Side-chain substitutions in a minibinder for a cupin domain

The starting design is a 66-residue minibinder that lays its first helix across a patch of strands and loops on the target, a cupin type-1 domain-containing protein from Bacteroidota. Its second helix touches one side of that patch. All structures and effects on binding described here come from computer models of the complex, not from measurements.

Target sequence: MNATFEIYNLSDDGKIPNSKYPVIVYHRVFSLEGNQAADFLENRFAENGWSNAFRWRVYDYHHYHTNTHEVLGVYAGNAILQIGGPEGEKLEAQIGDVIVLPAGTGHISLSHSSDFAVVGAYPNAAEPDLIRIDDQRPEGVRETVDAVPVPDLDPIFADHASGVVQSWNERTGR

Starting design: DWREILDEIAPKAYRAGRKAQRRLEIDDDSYPVPVAGREFRFTRDNAEEAMAELMEFLDELAALLQ

Structure prediction before any mutation:
């Protein structure tokens, strides 16, 4: 299978901070599904420094994490996700997709199949916080989000001279 | 909100189960993982099954809240 790659630049909309770093979506990263795919994703993410993993869903309310980046790998079912806030981009998520969400990026599951499931993981085993769109926007959240370090390695492609991590490093000084 | 509670519990329960599985690679002890009033006891012999039962329980709870 041939993987493909998309970038989404999402601006702070006043409610959702989003990030100076782009969201990166890889499609068709693997042909496995179910528990075999989830095992692959957990192991691959952990090898690249993205750990403290979970297997669950994407929540059906708009939310973001201020203190860490997040990677999601779809191992079952499908969903329509929205990233970047209520005016943000809608994504068709399916098995084989890997979505890299910078800290501050709003995301929600708008609809999903009954078996939709993702592996999620975080750089350096971070414990994510949870801020919902209906919560009061935290004071200083822009600075908090912008201060989250760029990871050493891409969650899938490891080699930071290529892929997602290179794109974020180009924006670190901004 | 009960959905918000489940969303907070489920990832944490998964992590607790995975932690128990990792510890059982080293020792032959018993690790309880409490989830929403139920307990999933991990041992070396049942670690994979206990994890599967834990996740099935979380899915059942999610279905009840739809």
């Amino acid at each position: 299978m041939n993987a493909t790659f998309e970038i989404y630049n999402l601006s702070d909309d006043g409610k959702i901070p989003n990030s100076k770093y782009p969201v990166i979506v890889y499609h068709r990263v693997f042909s496995l599904e179910g528990n075999q795919a989830a095992d692959f994703l957990e192991n691959r993410f952990a090898e690249n420094g993205w750990s403290n993993a979970f297997r669950w869903r994407v929540y059906d309310y708009h939310h973001y994490h201020t203190n860490t980046h997040e990677v999601l790998g779809v191992y079952a079912g499908n969903a329509i996700l929205q990233i970047g806030g209520p005016e943000g981009e809608k994504l068709e998520a399916q098995i084989g997709d890997v979505i890299v969400l910078p800290a501050g990026t709003g995301h929600i599951s708008l609809s999903h199949s009954s078996d939709f499931a993702v592996v999620g993981a975080y750089p350096n085993a971070a414990e994510p916080d949870l801020i919902r769109i209906d919560d009061q926007r935290p004071e200083g959240v822009r600075e908090t989000v912008d201060a989250v370090p760029v990871p050493d390695l891409d969650p899938i492609f490891a080699d930071h001279a290529s892929g997602v991590v290179q794109s974020w490093n180009e924006r670190t000084g901004r | 909100d009960w959905r918000e509670i489940l969303d907070e519990i489920a990832p944490k329960a998964y992590r607790a189960g995975r932690k128990a599985q990792r510890r059982l690679e080293i020792d032959d002890d018993s690790y309880p993982v409490p989830v929403a009033g139920r307990e999933f006891r991990f041992t070396r012999d049942n670690a994979e099954e206990a994890m599967a039962e834990l996740m099935e329980f979380l899915d059942e709870l999610a279905a009840l809240l739809q």

The binder's Leu6, Ala10, Pro11, Leu58 and Ala62 gather around the target's Trp56. Along the first helix, the binder's Asp7, Tyr14 and Arg15 make hydrogen bonds, while Arg3, Glu4, Arg15 and Arg18 pair with opposite charges on the target. Each mutant is made from the current lead, initially this design, and compared with it.

What does D7L do in the binder's first helix? The calculation strongly disfavors it. Asp7 hydrogen-bonds to the target's Trp56, and both rests against Tyr59 and shares a backbone hydrogen bond with it. Leucine removes a negative charge near the target's Asp60, but its side chain cannot accept hydrogen bonds, which may be why no reliable placement of the binder emerges.

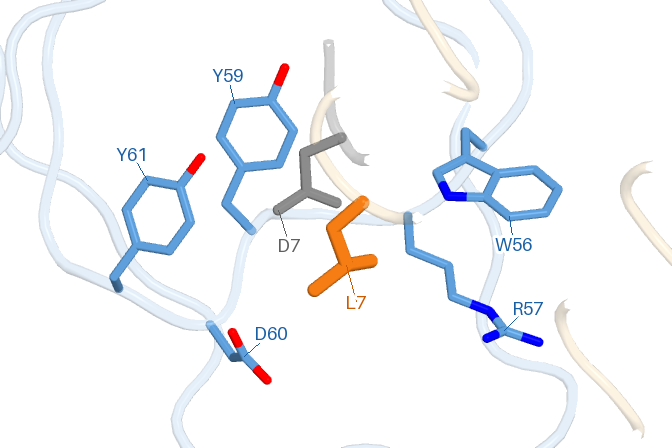
The D7L site with the target's Trp56, Tyr59 and Asp60; close-ups show the old side chain in gray, the new one in orange and target residues in blue. Here and below, any dashes link polar atoms that lie close in one sampled model; a bond that most other predictions lack is treated as absent in the text.

How does R15Y, farther along that helix, fare? It comes out far behind in the prediction. The binder's Arg15 hydrogen-bonds to the target's Asn52, including its backbone, and forms a salt bridge with Glu127. Tyrosine has neither the charge nor the flexibility of arginine, and the modelled pose becomes uncertain.

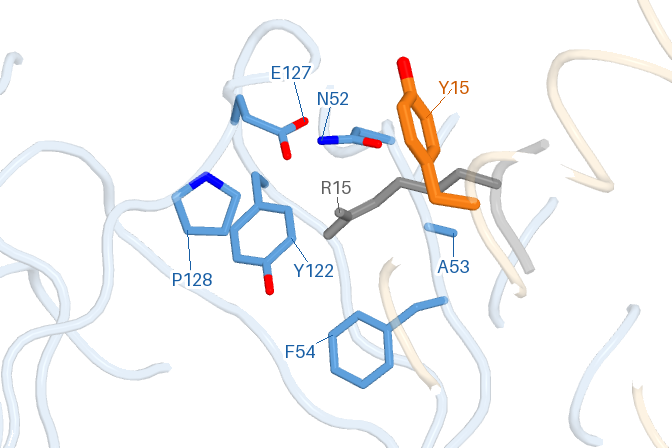
R15Y beside the target's Asn52, Phe54 and Glu127.

What happens with R18H? The prediction is essentially unchanged, and the substitution is not kept. The binder's Arg18 forms a salt bridge with the target's Glu42, whereas histidine only grazes Glu42 and Ala53. Other contacts come and go, including a new salt bridge from the binder's Asp7 to the target's Arg57. The original charge pair appears dispensable.

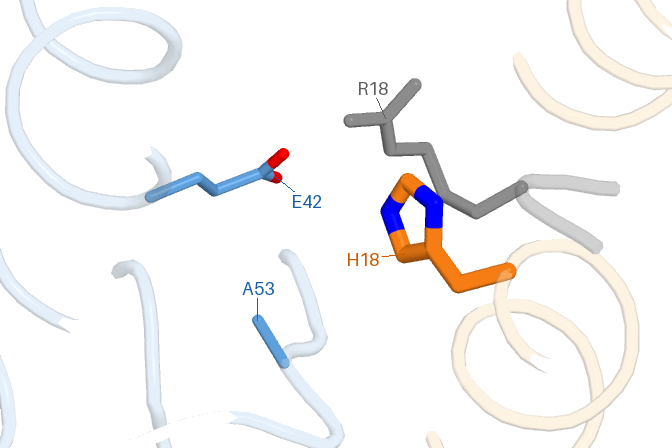
R18H with the target's Glu42 and Ala53.

What is the effect of Y14I? This mutant is heavily disfavored. The binder's Tyr14 lies against the target's Glu42, Ala53, Phe54 and Arg55, hydrogen-bonding to Glu42 and Arg55. Isoleucine offers no broad ring or hydroxyl, a likely reason the model cannot settle on a complex.

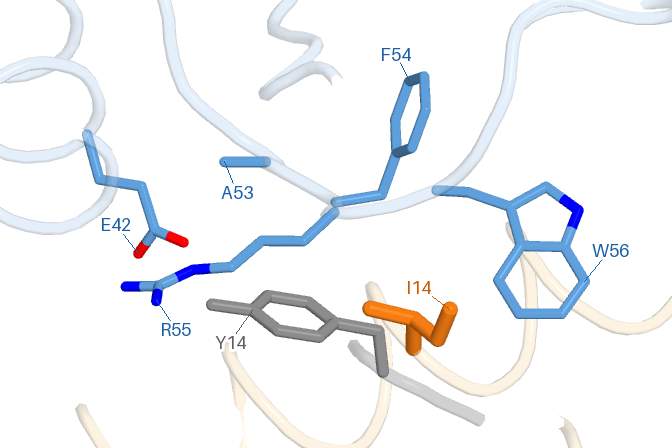
Y14I among the target's Glu42, Ala53, Phe54 and Arg55.

How does E4S, near the binder's N-terminus, compare? It comes out about level, so the current lead stays. Glu4 rests on the target's Tyr61 and pairs with Arg132, and the short serine hardly reaches either. This second salt bridge also seems to add little, perhaps because water competes for charges at the edge of an interface.

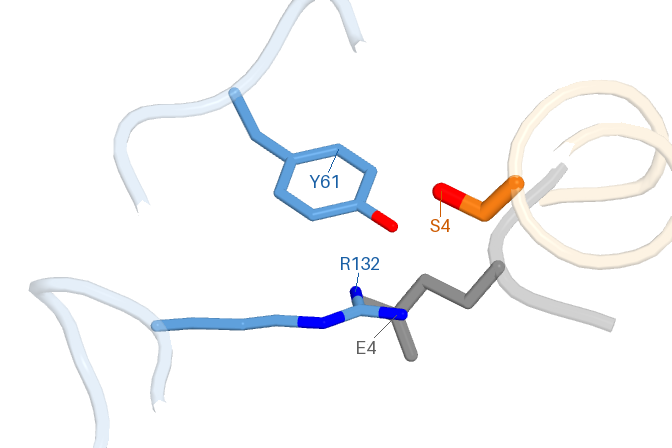
E4S near the target's Tyr61 and Arg132.

What about D7I? The calculation disfavors it. Isoleucine cannot reproduce the hydrogen bond from the binder's Asp7 side chain to the target's Trp56, and no dependable pose is found. The setback is smaller than with leucine, a difference the contacts do not explain.

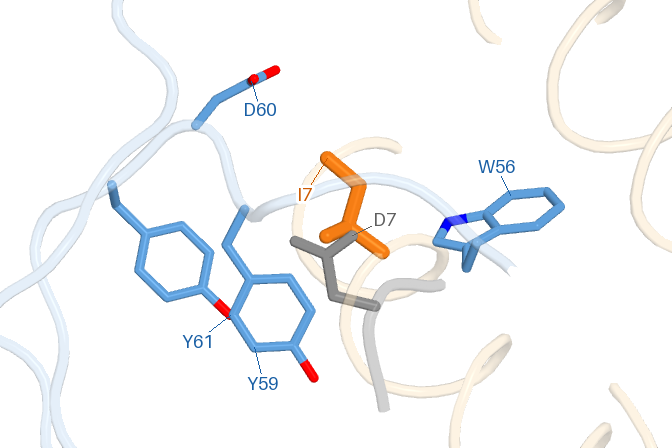
D7I with the target's Trp56, Tyr59 and Asp60.

Where does R15H land? It falls behind in the prediction, with the binder's placement in doubt. Histidine can form hydrogen bonds, but it is shorter than arginine and mostly neutral, so it probably cannot serve both Asn52 and Glu127 on the target.

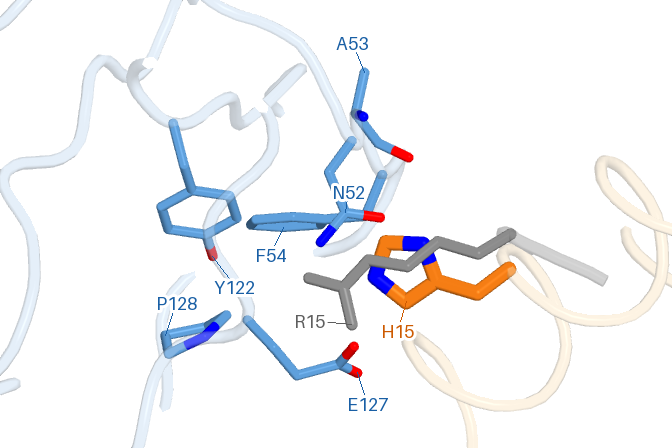
R15H facing the target's Asn52 and Glu127.

How does the calculation treat Y14E? It puts this mutant far behind, without a convincing pose. Glutamate could in principle pair with the target's Arg55, but it gives up the ring and brings a negative charge toward Glu42. With isoleucine also disfavored, neither nonpolar bulk nor polarity alone seems to replace the binder's Tyr14.

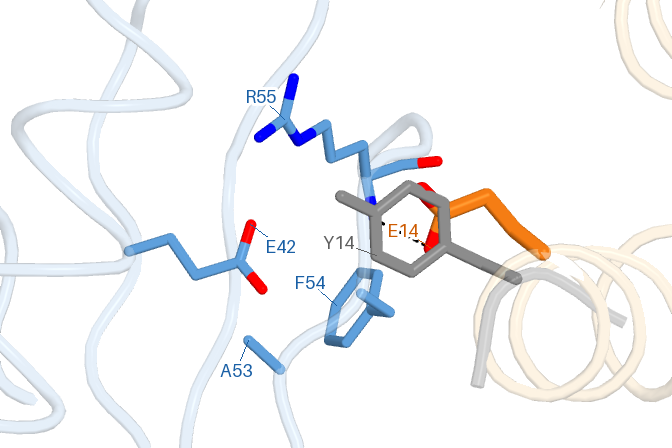
Y14E with the target's Glu42, Phe54 and Arg55.

What comes of D7V? It is disfavored, and the complex is again poorly defined. Leucine, isoleucine and valine all trail aspartate at the binder's position 7, suggesting that this spot beside the target's Trp56 and Tyr59 needs a polar group despite its aromatic surroundings.

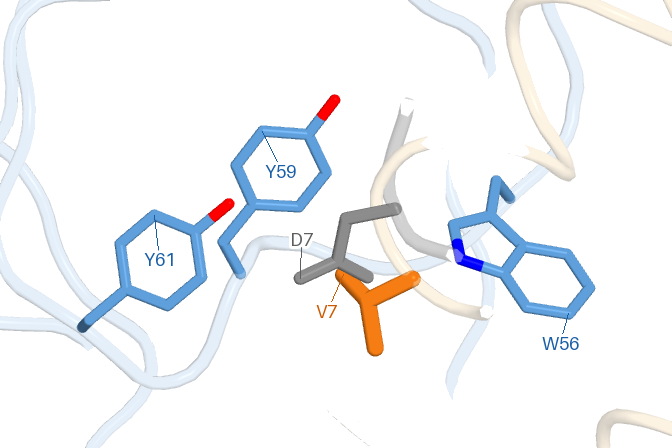
D7V beside the target's Trp56, Tyr59 and Tyr61.

What does P11Q do in the middle of the first helix? It comes out ahead and becomes the current lead. The binder's Pro11 sits against the target's Phe54 and Trp56. Glutamine keeps both contacts and extends to Tyr59, making a hydrogen bond there. The binder's Glu8 also meets Tyr59, and its Arg15 meets Phe54, although the Arg3 salt bridge, the Leu6 contact and the Asp7 backbone hydrogen bond disappear. The added reach plausibly helps, as may removing a proline from a helix.

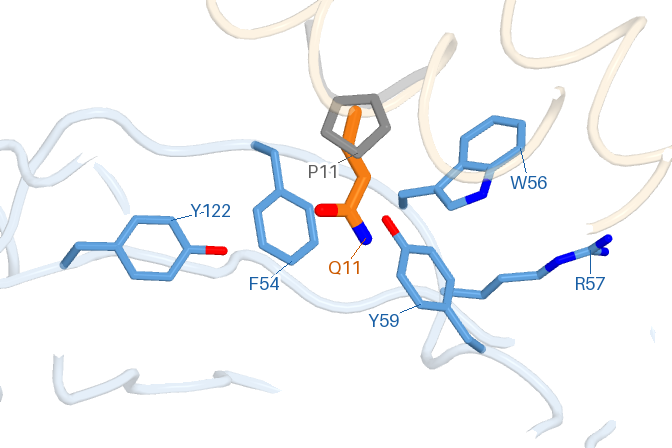
P11Q with the target's Phe54, Trp56 and Tyr59.

How does R18Y fare on this background? The calculation strongly favors it, and it joins P11Q in the current lead. The binder's Arg18 pairs with the target's Glu42 but also lies near the positive Arg55. Tyrosine removes that like-charge approach and spreads over Glu42, Ser51, Asn52 and Ala53, while the binder's Lys19 comes against Asn52. Covering this surface, which histidine scarcely touched in the earlier background, appears to be worth more than the salt bridge.

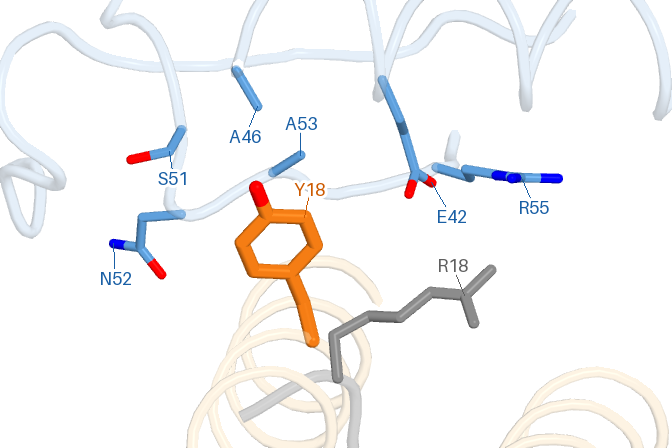
R18Y against the target's Glu42, Ser51, Asn52 and Ala53.

What follows from D59R, in the binder's second helix? This mutant is favored, and the current lead now carries P11Q, R18Y and D59R. By this stage the binder's Asp59 has lost its initial salt bridge to the target's Arg57 and only brushes Trp56. The longer arginine lies against Trp56, and the binder's Asp7 picks up a salt bridge with Arg57. Arginine often sits well on aromatic rings, though either change could account for the gain.

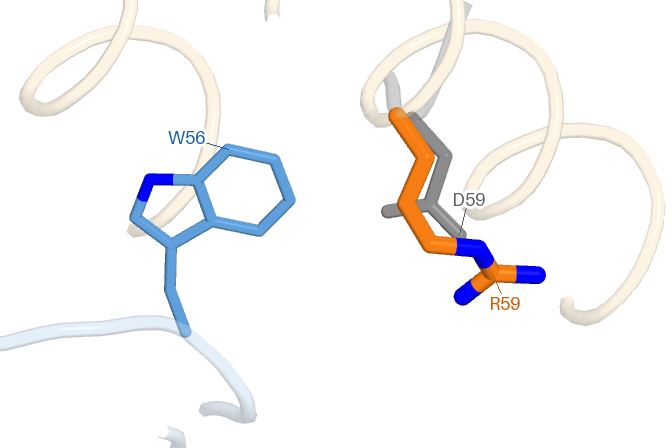
D59R next to the target's Trp56.

What is the outcome of R15S? It drops far behind in the prediction. In the current lead, the binder's Arg15 stretches along the target's Asn52, Phe54 and Pro128 and pairs with Glu127. Serine is uncharged and presumably too short to span these residues, and the model finds no trustworthy arrangement.

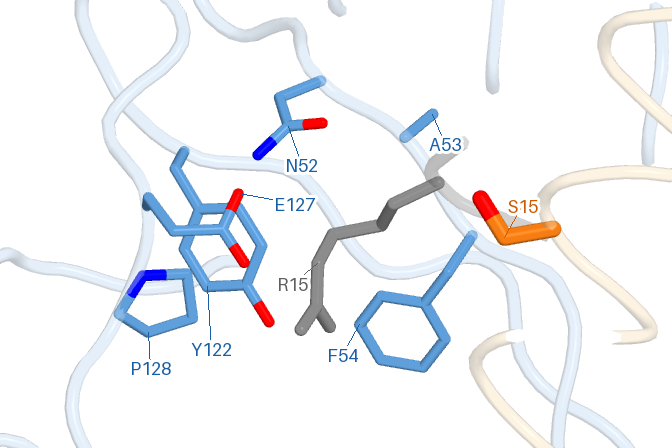
R15S with the target's Asn52, Phe54, Glu127 and Pro128.

How does M55I, in the second helix, compare? It is disfavored by the calculation. The binder's Met55 now touches the target's Trp56, whereas isoleucine makes no consistent contact. The binder's Arg59 also leaves Trp56, and its Tyr14 no longer rests on Glu42. Methionine's longer, unbranched chain probably reaches the ring more easily.

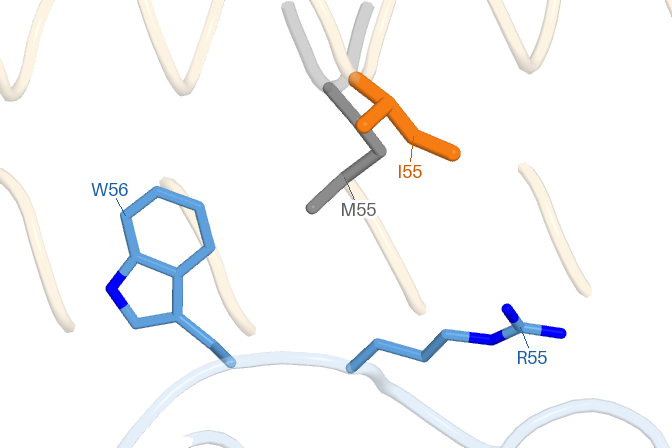
M55I near the target's Arg55 and Trp56.

What does Y18F do? The mutant comes out far behind. Phenylalanine lacks only the hydroxyl of the binder's Tyr18, yet it keeps no lasting hold on the target's Glu42, Ser51, Asn52 or Ala53. The hydroxyl may suit this polar patch, but it shows no hydrogen bond in the current lead, so the contacts leave the size of the loss unexplained.

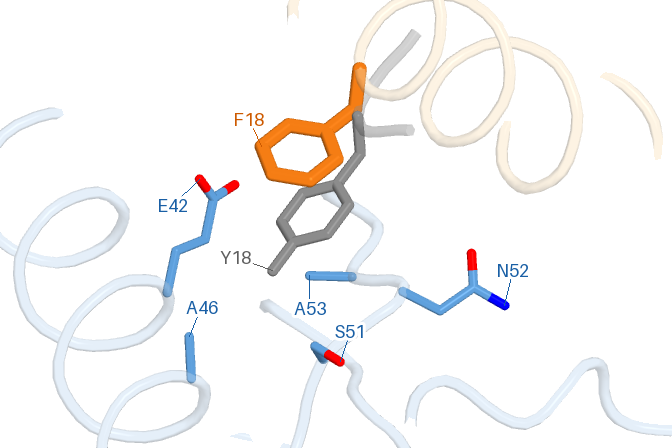
Y18F with the target's Glu42, Ser51, Asn52 and Ala53.

How does Q11V turn out? The prediction places it behind the current lead. Valine still touches the target's Phe54, Trp56 and Tyr59, but loses the hydrogen bonds that the binder's Gln11 makes here to Tyr59 and the backbone of Arg57. A new bond from the binder's Arg15 to the target's Tyr122 does not make up the difference. Since proline and valine both trail glutamine, its amide probably matters.

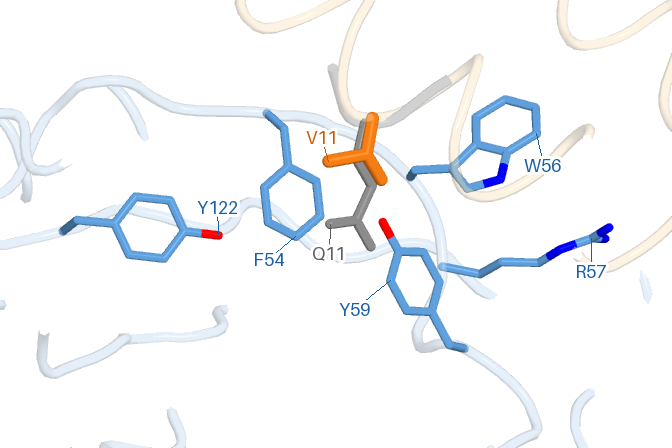
Q11V among the target's Phe54, Trp56, Arg57 and Tyr59.

And what of R15T? It is strongly disfavored, and the binder shifts on the target. Threonine touches the target's Phe54 and hydrogen-bonds to the backbone of Arg55, but the contacts with Asn52, Glu127 and Pro128 are gone. The binder's Tyr14 and Tyr18 find new contacts, while its Asp7 stops resting on the target's Trp56 and Arg57. Taken with the other substitutions here, this suggests that arginine's length and charge help hold the helix in place.

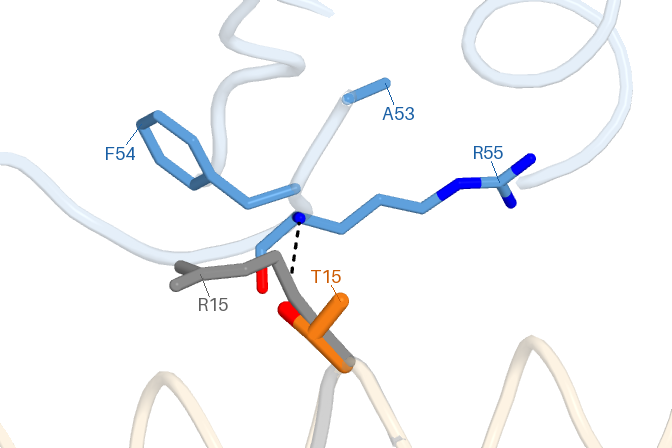
R15T with the target's Ala53, Phe54 and Arg55, the old binder overlaid on the new pose.

The best design overall carries P11Q, R18Y and D59R. It comes out far ahead of the starting design in the prediction, and its interface is modelled with confidence.

Final design: DWREILDEIAQKAYRAGYKAQRRLEIDDDSYPVPVAGREFRFTRDNAEEAMAELMEFLRELAALLQ

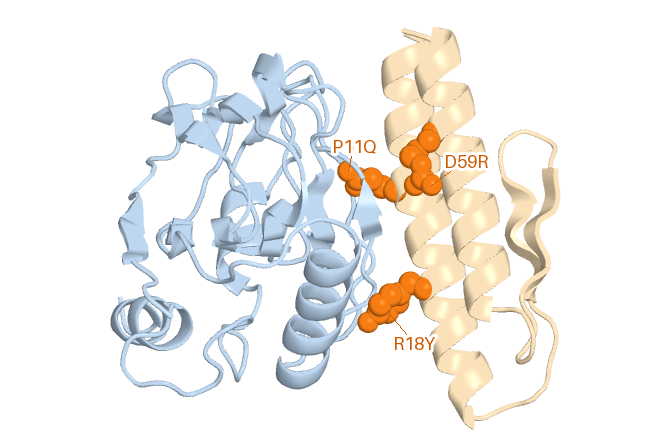
The whole final complex, with the target in pale blue, the binder in pale orange and side chains that differ from the start as orange spheres.

For this target, the predictions favor a first helix that combines close packing with well-placed polar groups. They favor aspartate at binder position 7 and glutamine at 11 to hydrogen-bond around the target's Trp56, Arg57 and Tyr59; tyrosines at 14 and 18 to cover the surface from Glu42 to Ser51 through Arg55; and arginine at 15 to reach Glu127. In the binder's second helix, they favor the long side chains of Met55 and Arg59 against the target's Trp56. The salt bridges of the binder's original Glu4 and Arg18 appear optional. The calculations advise against aliphatic side chains at 7, 11 and 14, glutamate at 14, short or uncharged replacements at 15, phenylalanine at 18 and isoleucine at 55.